The target was a DUF3630 domain-containing protein from Photobacterium, and the binder was an antibody Fv with a heavy chain (HC) and a light chain (LC), each numbered sequentially from 1 along the sequence shown.

Target: MKRGLIIDNNLTVNKTAILRVEFDSSFIILFFADQTVINICLKQDELHFSSDQAYYLVEAEFKRVQTEIQAYLDSEL
Starting binder: VH: QVQLKQSGPGLVQPGGSLSITCTVSGFSLTNSNIHWVRQSPGKGLEWLGVILYTDLKAYNTPFTSRLSINKDNSKSQVFFKMNSLQSNDTAIYYCARATATDIKTLDYWGQGTLVTVSA VL: DIQMTQSPVILSVSPGERVSFSCRASQSVEDDLHWYQQRTNGSPRLLIKYASTLQSGIPSRFSGSGSGTDFTLSINSVESEDIADYYCQQSEKALRTFGAGTKLELK

Predicted complex (target, then binder):
């Protein structure tokens, strides 16, 4: 089982350390057991996101992360 | 009971600034998102932005340079600030709630704050 | 932006009649479509969420249907308290957009 989830060139997280995930079409929030929170935001022209602790992904990478997380969650059922 | 109460109406001169405080009760800002929507005769209902319970903010792009949304969880307050107002910014401004469990709907709205930009 | 088109602009009906409000999206919003009521001098009030789910506390004479791009709000027997503007809103994208509204008035 591939445990690593690549967010971007600077961050890979352990999928098995994720406690909870919340997302919609424009952002993903990862909650970890150590109370770390990671915000993953879709780069787009319609909205401007503002946070010191966000990772900004282009559409293809955002969808990749979203799909990979969903596949992991489905495998844990 | 869930309530969102907004600070009172404003008269703003062109080029001036608008500040609205949305004070919430009956729920916590640590598990709810607060959206801002305005209503004007020219543009109808127009979504302006949101502050998420995680403090992530998102703004409608035309407003990015002059809008900031902040909050103080311990005071149950959300702060809306917009600069450089012009006459077409005359509108009723609303804060509205989305819960963390139902993030796509706006289930409770504040009473609205009428903002008039004088000529 | 997803454009939301509501029709007609005004509905004039007699009490007890059935009415329907139309909302069309410029692209599919799946079932991420919500309906709000706004009475004169009031704030918007959530009526229907996710196209067809009645919000708690809303009378059962209200119903919603549709998916994709075409949506309908219905009132099966209009009452005088239903005089209001009605708005659809999509949330398929984080940039929420609203229709221009349909005004319901009594003849």

Everything below was computed, not measured: both the structures and the rankings came from prediction, with no assay behind them.

The first mutant carried two replacements, HC Leu56Tyr in CDR-H2 and LC Leu95Phe in CDR-L3. It ranked far lower than the starting design, which remained the current lead. HC Leu56 had rested against the target's strand residues Asn39, Cys41 and Phe49, while LC Leu95 had covered the target's Glu46 and Leu47. With both larger aromatic side chains in place, the complex was no longer placed with confidence, so no new contacts could be read. Extra bulk may have been hard to accommodate, but the pair could not be separated.

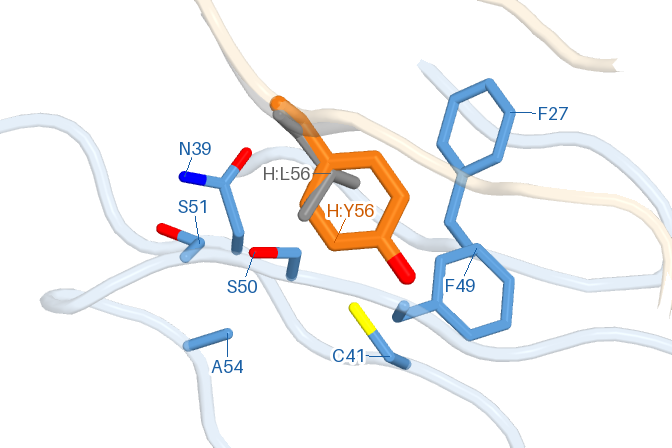
HC Leu56Tyr near the target's Phe27, Asn39, Cys41 and Phe49, laid onto the earlier pose, with the old side chain gray, the new one orange and the target's residues blue. These views use one predicted model apiece and draw its polar contacts as dashes; the discussion ignores those that don't recur across predictions.

Next came HC Leu52Asn in CDR-H2 together with LC Lys93Gln in CDR-L3. This mutant came out behind in the prediction and was not carried forward. HC Leu52 had packed against the target's Phe27, and LC Lys93 had lightly touched the target's Ser25 and Glu46. The mutant's pose was too uncertain to show what replaced those contacts. A polar Asn is a poorer partner than Leu for a Phe, and Gln lacks the positive charge that suits Glu46; either loss, or both, could have mattered.

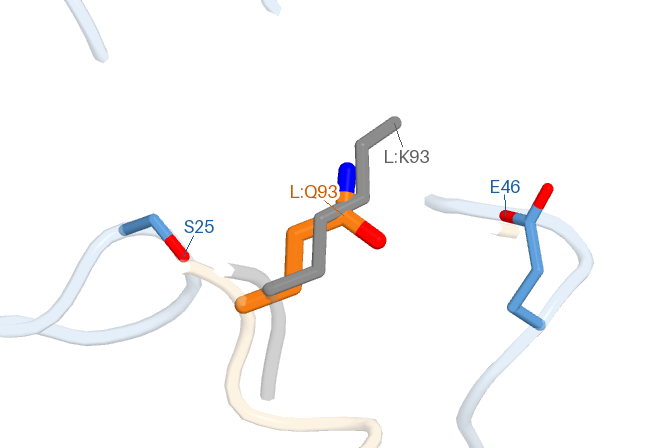
LC Lys93Gln beside the target's Ser25 and Glu46.

A single replacement followed in CDR-L3: LC Ala94Lys. Predicted affinity fell, and the current lead stood. The small Ala94 had sat lightly against the target's loop residues Asp24, Ser25 and Ser26, and against Leu47. Lys might have been expected to welcome the acidic Asp24, yet the model lost confidence in the whole placement. The likeliest reading was that a long side chain was too large for this close contact.

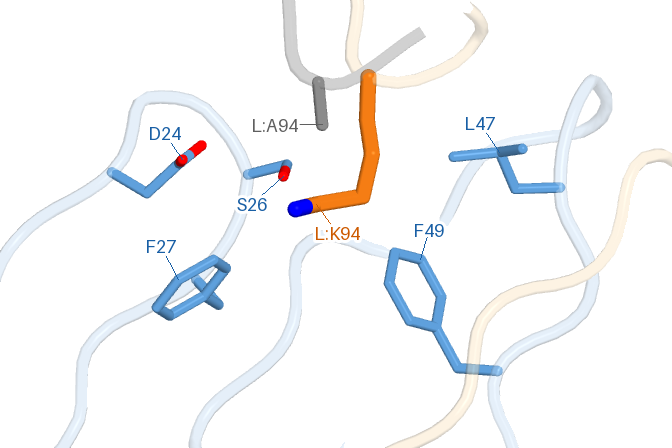
LC Ala94Lys near the target's Asp24, Ser26, Phe27, Leu47 and Phe49.

HC Leu56 was then changed alone, to Ser. HC Leu56Ser was computed to be unfavorable, and Leu stayed. The original side chain had offered a greasy surface to the target's Asn39, Cys41 and Phe49. Ser is smaller and polar, so it probably could not fill that space, although the mutant again lacked a reliable pose in which to check.

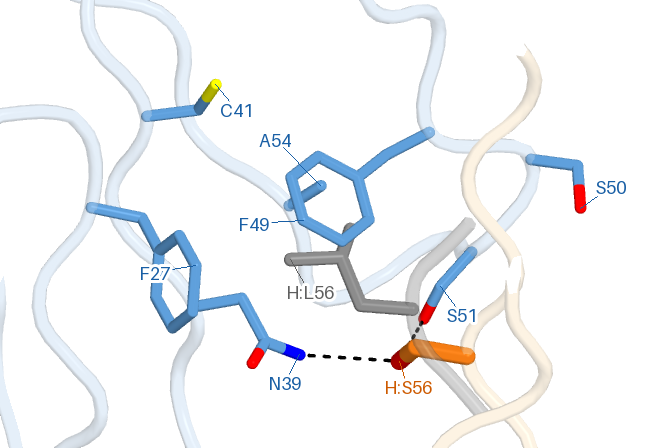
HC Leu56Ser near the target's Phe27, Asn39, Cys41 and Phe49.

LC Ala94 was revisited with a different side chain, in the mutant LC Ala94Ser. This one came out ahead in the prediction and became the current lead. Where Ala had made only light contact, Ser94 hydrogen-bonded to the target's Asp24, Ser25 and Ser26, including the backbone of Ser26, while its own backbone also bonded to Ser25. HC Lys57 and HC Tyr59 gained contact with the target's Ser50 as well. A small hydroxyl probably suited this polar loop because it added hydrogen bonding with little added bulk.

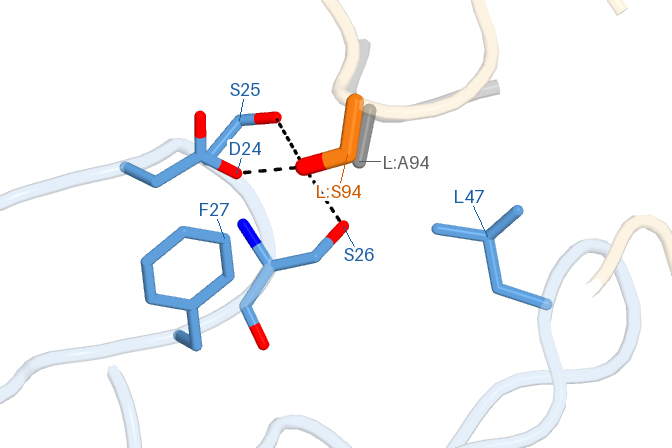
LC Ala94Ser at the target's Asp24, Ser25, Ser26, Phe27 and Leu47.

Three HC replacements were combined next: Ser32Ala in CDR-H1, Ala58Leu in CDR-H2 and Ile103Pro in CDR-H3. Predicted affinity rose, and all three entered the current lead. Position 32 had no steady target contact before or after. Ala58 had touched the target's Phe49, whereas Leu58 reached both Phe27 and Phe49. Pro103 gave up a faint contact with the target's Phe23, and HC Tyr59 lost its contact with Ser50. The larger greasy side chain at 58 was a plausible source of the gain, but the trio was never split.

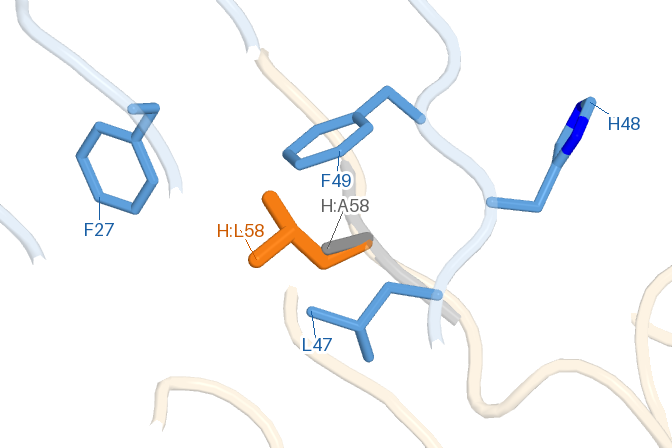
HC Ala58Leu near the target's Phe27, Leu47, His48 and Phe49.

In CDR-H2, HC Tyr53Asn was tested by itself. The mutant ranked far lower, so Tyr53 was retained. In the current lead, Tyr53 hydrogen-bonded to the target's Arg20 and Glu22 and packed against Glu22 and Phe31, all strand residues. Asn53 kept no more than a light touch on Glu22. Asn is polar but short and has no aromatic ring, which probably left it unable to replace Tyr's combination of contacts.

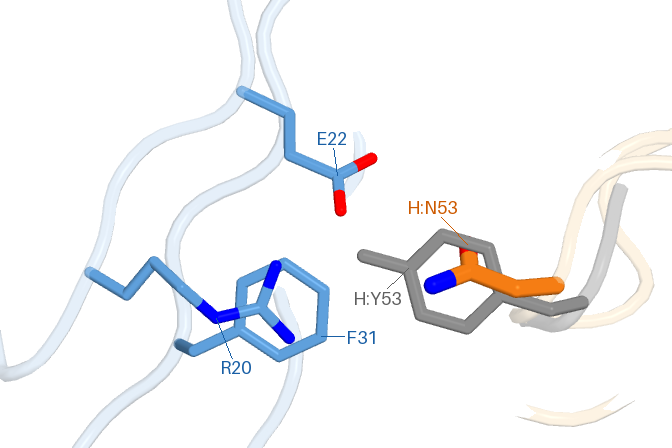
HC Tyr53Asn near the target's Arg20, Glu22 and Phe31.

The next mutant held LC Glu30Gly, in CDR-L1. Its predicted affinity was essentially level with the current lead, which was left as it was. Neither Glu30 nor Gly30 made a steady target contact, so the exchange of a charged side chain for none at all probably had little to act on.

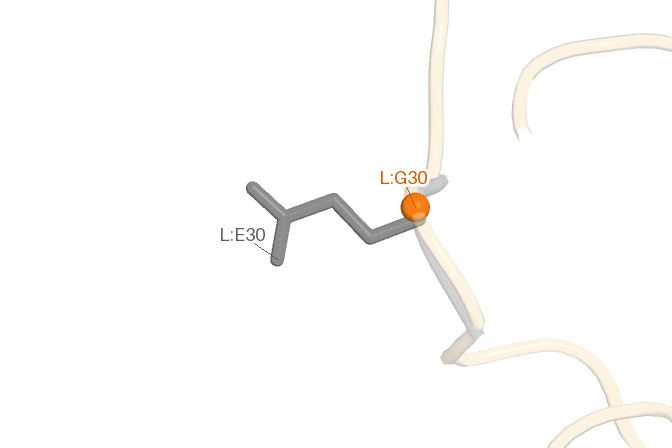
LC Glu30Gly, with no target residue close enough to be drawn.

HC Lys57Glu in CDR-H2 was paired with LC Lys93Ser in CDR-L3. Together they were computed to be unfavorable, and neither was kept. At position 57 the contacts barely changed: Lys and Glu both paired backbone to backbone with the target's Ser50 and packed against it. At position 93, Ser still brushed the target's Ser25 but lost Lys93's light contact with Glu46. HC Tyr59 gained packing on His48, and LC Asp1 no longer sat close to the like-charged Glu46. Losing positive charge near an acidic residue may have contributed, though the separate effects remained unknown.

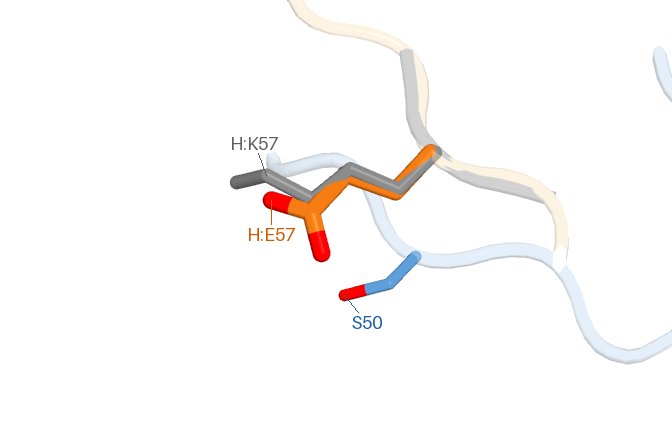
HC Lys57Glu at the target's Ser50.

LC Glu30Gly then returned alongside LC Glu92Asp, which lies in CDR-L3. The double mutant scarcely moved in the ranking, and the current lead did not change. Position 30 again lacked steady contact. Glu92 had used its backbone to hydrogen-bond to the target's Ser25, while Asp92 only grazed that residue. Since the charge was preserved and the outcome held level, that one backbone bond may have counted for little.

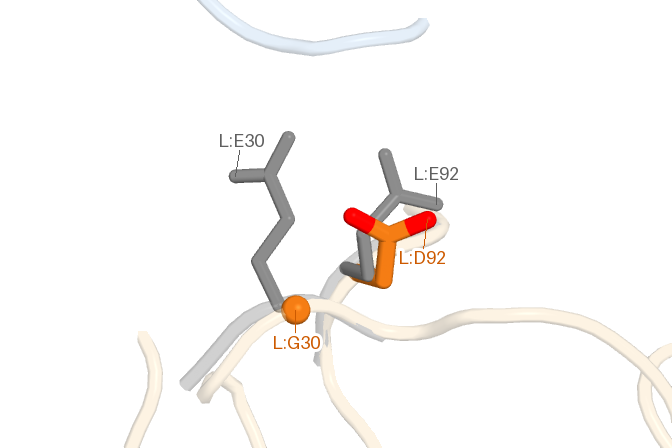
LC Glu92Asp and LC Glu30Gly, with no target residue close enough to be drawn.

LC Glu92Asp was next joined by LC Val29Ile, in CDR-L1. Once more the prediction showed no real difference, and neither replacement was adopted. Position 29 made no steady contact with either side chain, and the backbone bond from position 92 to the target's Ser25 again weakened to a light touch. Val and Ile are similar greasy residues, so a small effect away from the interface was unsurprising.

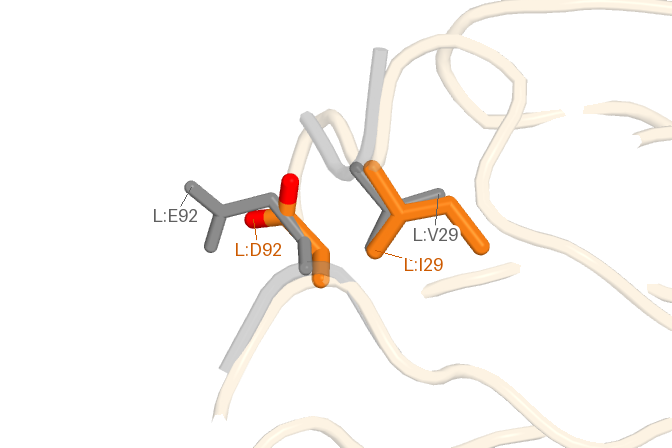
LC Glu92Asp and LC Val29Ile, with no target residue close enough to be drawn.

LC Glu92Asp was also examined alone. It neither rose nor fell appreciably against the current lead, and Glu92 stayed. The same backbone hydrogen bond to the target's Ser25 gave way to a slight contact. With no partner replacement to mask an effect, this supported the inference that Glu and Asp were nearly interchangeable here.

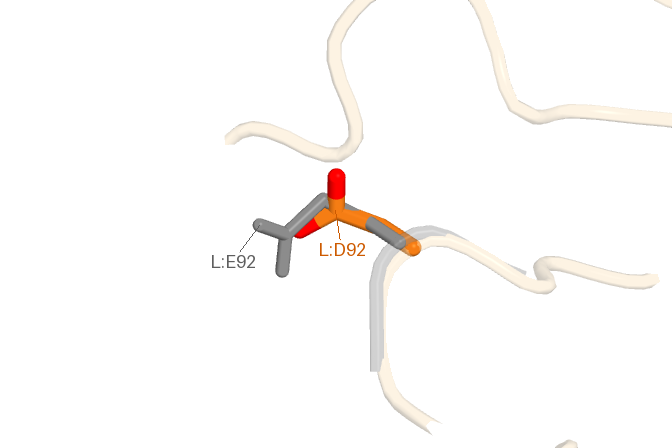
LC Glu92Asp, with no target residue close enough to be drawn.

Two HC replacements came together: Asp55Asn in CDR-H2 and Thr99Ala in CDR-H3. The mutant ranked higher and became the current lead. Its contacts did not explain why. Asp55 and Asn55 both lightly touched the target's Ser50, and position 99 had no steady contact in either version. Removing a negative charge might have suited a target surface containing several acidic residues, but Thr99Ala could equally have contributed.

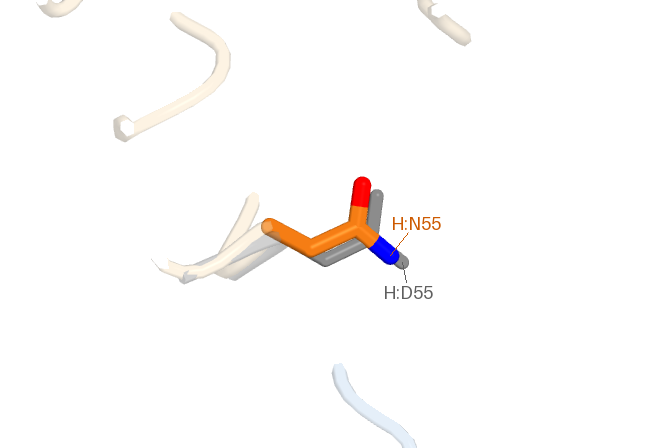
HC Asp55Asn, with no target residue close enough to be drawn.

In CDR-L3, LC Ser94Lys was tried on its own. Predicted affinity fell sharply, and Ser94 was kept. Ser94 had bonded to the target's Asp24, Ser25 and Ser26 through its side chain and to Ser25 through its backbone. With Lys, the complex lost its confident placement. As with the earlier Ala94Lys, the side chain was probably too long for this site, whatever its charge might have offered Asp24.

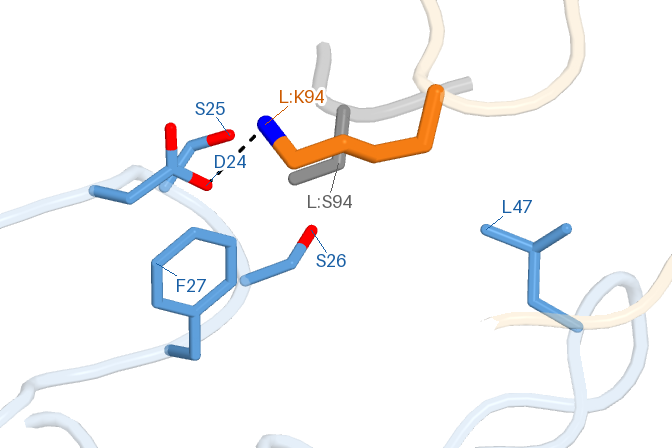
LC Ser94Lys near the target's Asp24, Ser25, Ser26, Phe27 and Leu47.

The last mutant combined three CDR-H2 replacements: HC Leu52Lys, Tyr53His and Leu58Pro. It came out far behind in the prediction, and the current lead was unchanged. Lys52 still lay against the target's Phe27. His53 kept a hydrogen bond to Glu22 and packed on it, but lost Tyr53's contacts with Arg20 and Phe31. Pro58 held on to Phe49 and lost Phe27, while HC Tyr59 regained Ser50. The reduced contact with the aromatic residues was a likely factor, but no single replacement could be blamed.

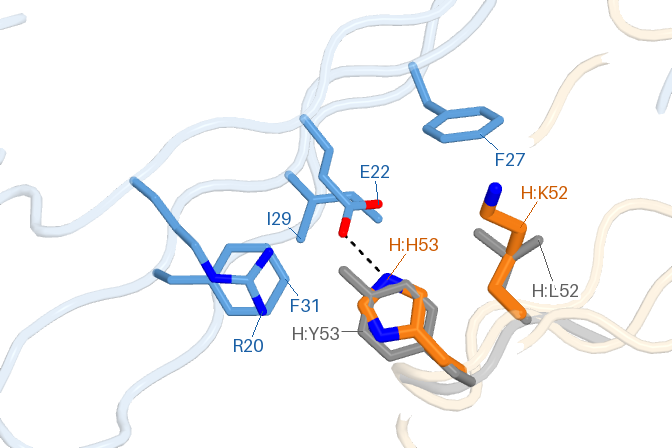
HC Tyr53His and HC Leu52Lys near the target's Arg20, Glu22, Phe27, Ile29 and Phe31.

The overall best was therefore the mutant that added HC Asp55Asn and Thr99Ala to HC Ser32Ala, Ala58Leu and Ile103Pro and LC Ala94Ser. It was predicted to be far better than the starting design.

Final binder: VH: QVQLKQSGPGLVQPGGSLSITCTVSGFSLTNANIHWVRQSPGKGLEWLGVILYTNLKLYNTPFTSRLSINKDNSKSQVFFKMNSLQSNDTAIYYCARAAATDPKTLDYWGQGTLVTVSA VL: DIQMTQSPVILSVSPGERVSFSCRASQSVEDDLHWYQQRTNGSPRLLIKYASTLQSGIPSRFSGSGSGTDFTLSINSVESEDIADYYCQQSEKSLRTFGAGTKLELK

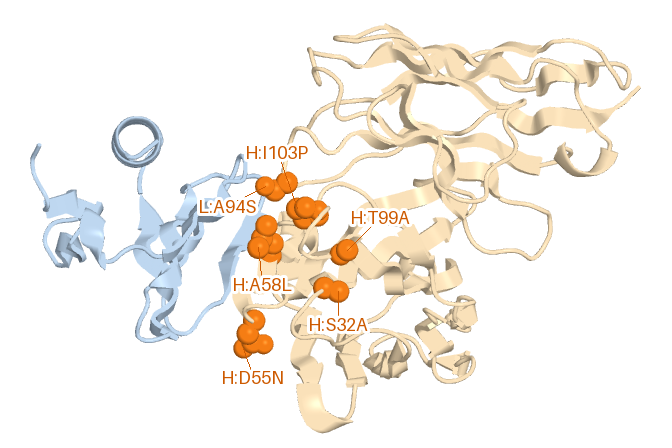
The whole final complex, with the target pale blue, the binder pale orange and the side chains that differ from the start shown as orange spheres.

Taken together, the predictions favored a binder that laid CDR-H2 along the target's strands. HC Tyr53 was the clearest requirement: an aromatic side chain that could also hydrogen-bond served Arg20, Glu22 and Phe31, and Asn was a poor substitute. HC position 56 favored Leu over Ser; Tyr also failed there, though alongside another replacement. Leu at HC 52 and 58 suited Phe27, with Phe49 also in reach of 58, but the evidence at both positions came from combinations. HC Lys57 and Tyr59 paired through their backbones with Ser50 and His48, and HC Thr61 bonded to the loop at Asp45 and Glu46 and to Leu47; of these three, only Lys57 was varied, and never alone.

On the light chain, position 94 wanted a small side chain, preferably Ser for the loop from Asp24 to Ser26, and Lys was best avoided. LC Lys93 formed a salt bridge with Glu46 in the final model, so keeping its positive charge seemed prudent, though its replacements were never isolated. LC Leu95 covered Glu46 and Leu47, and its one replacement, Phe, failed in company. LC positions 30 and 92 tolerated the changes tried and offered little predicted gain.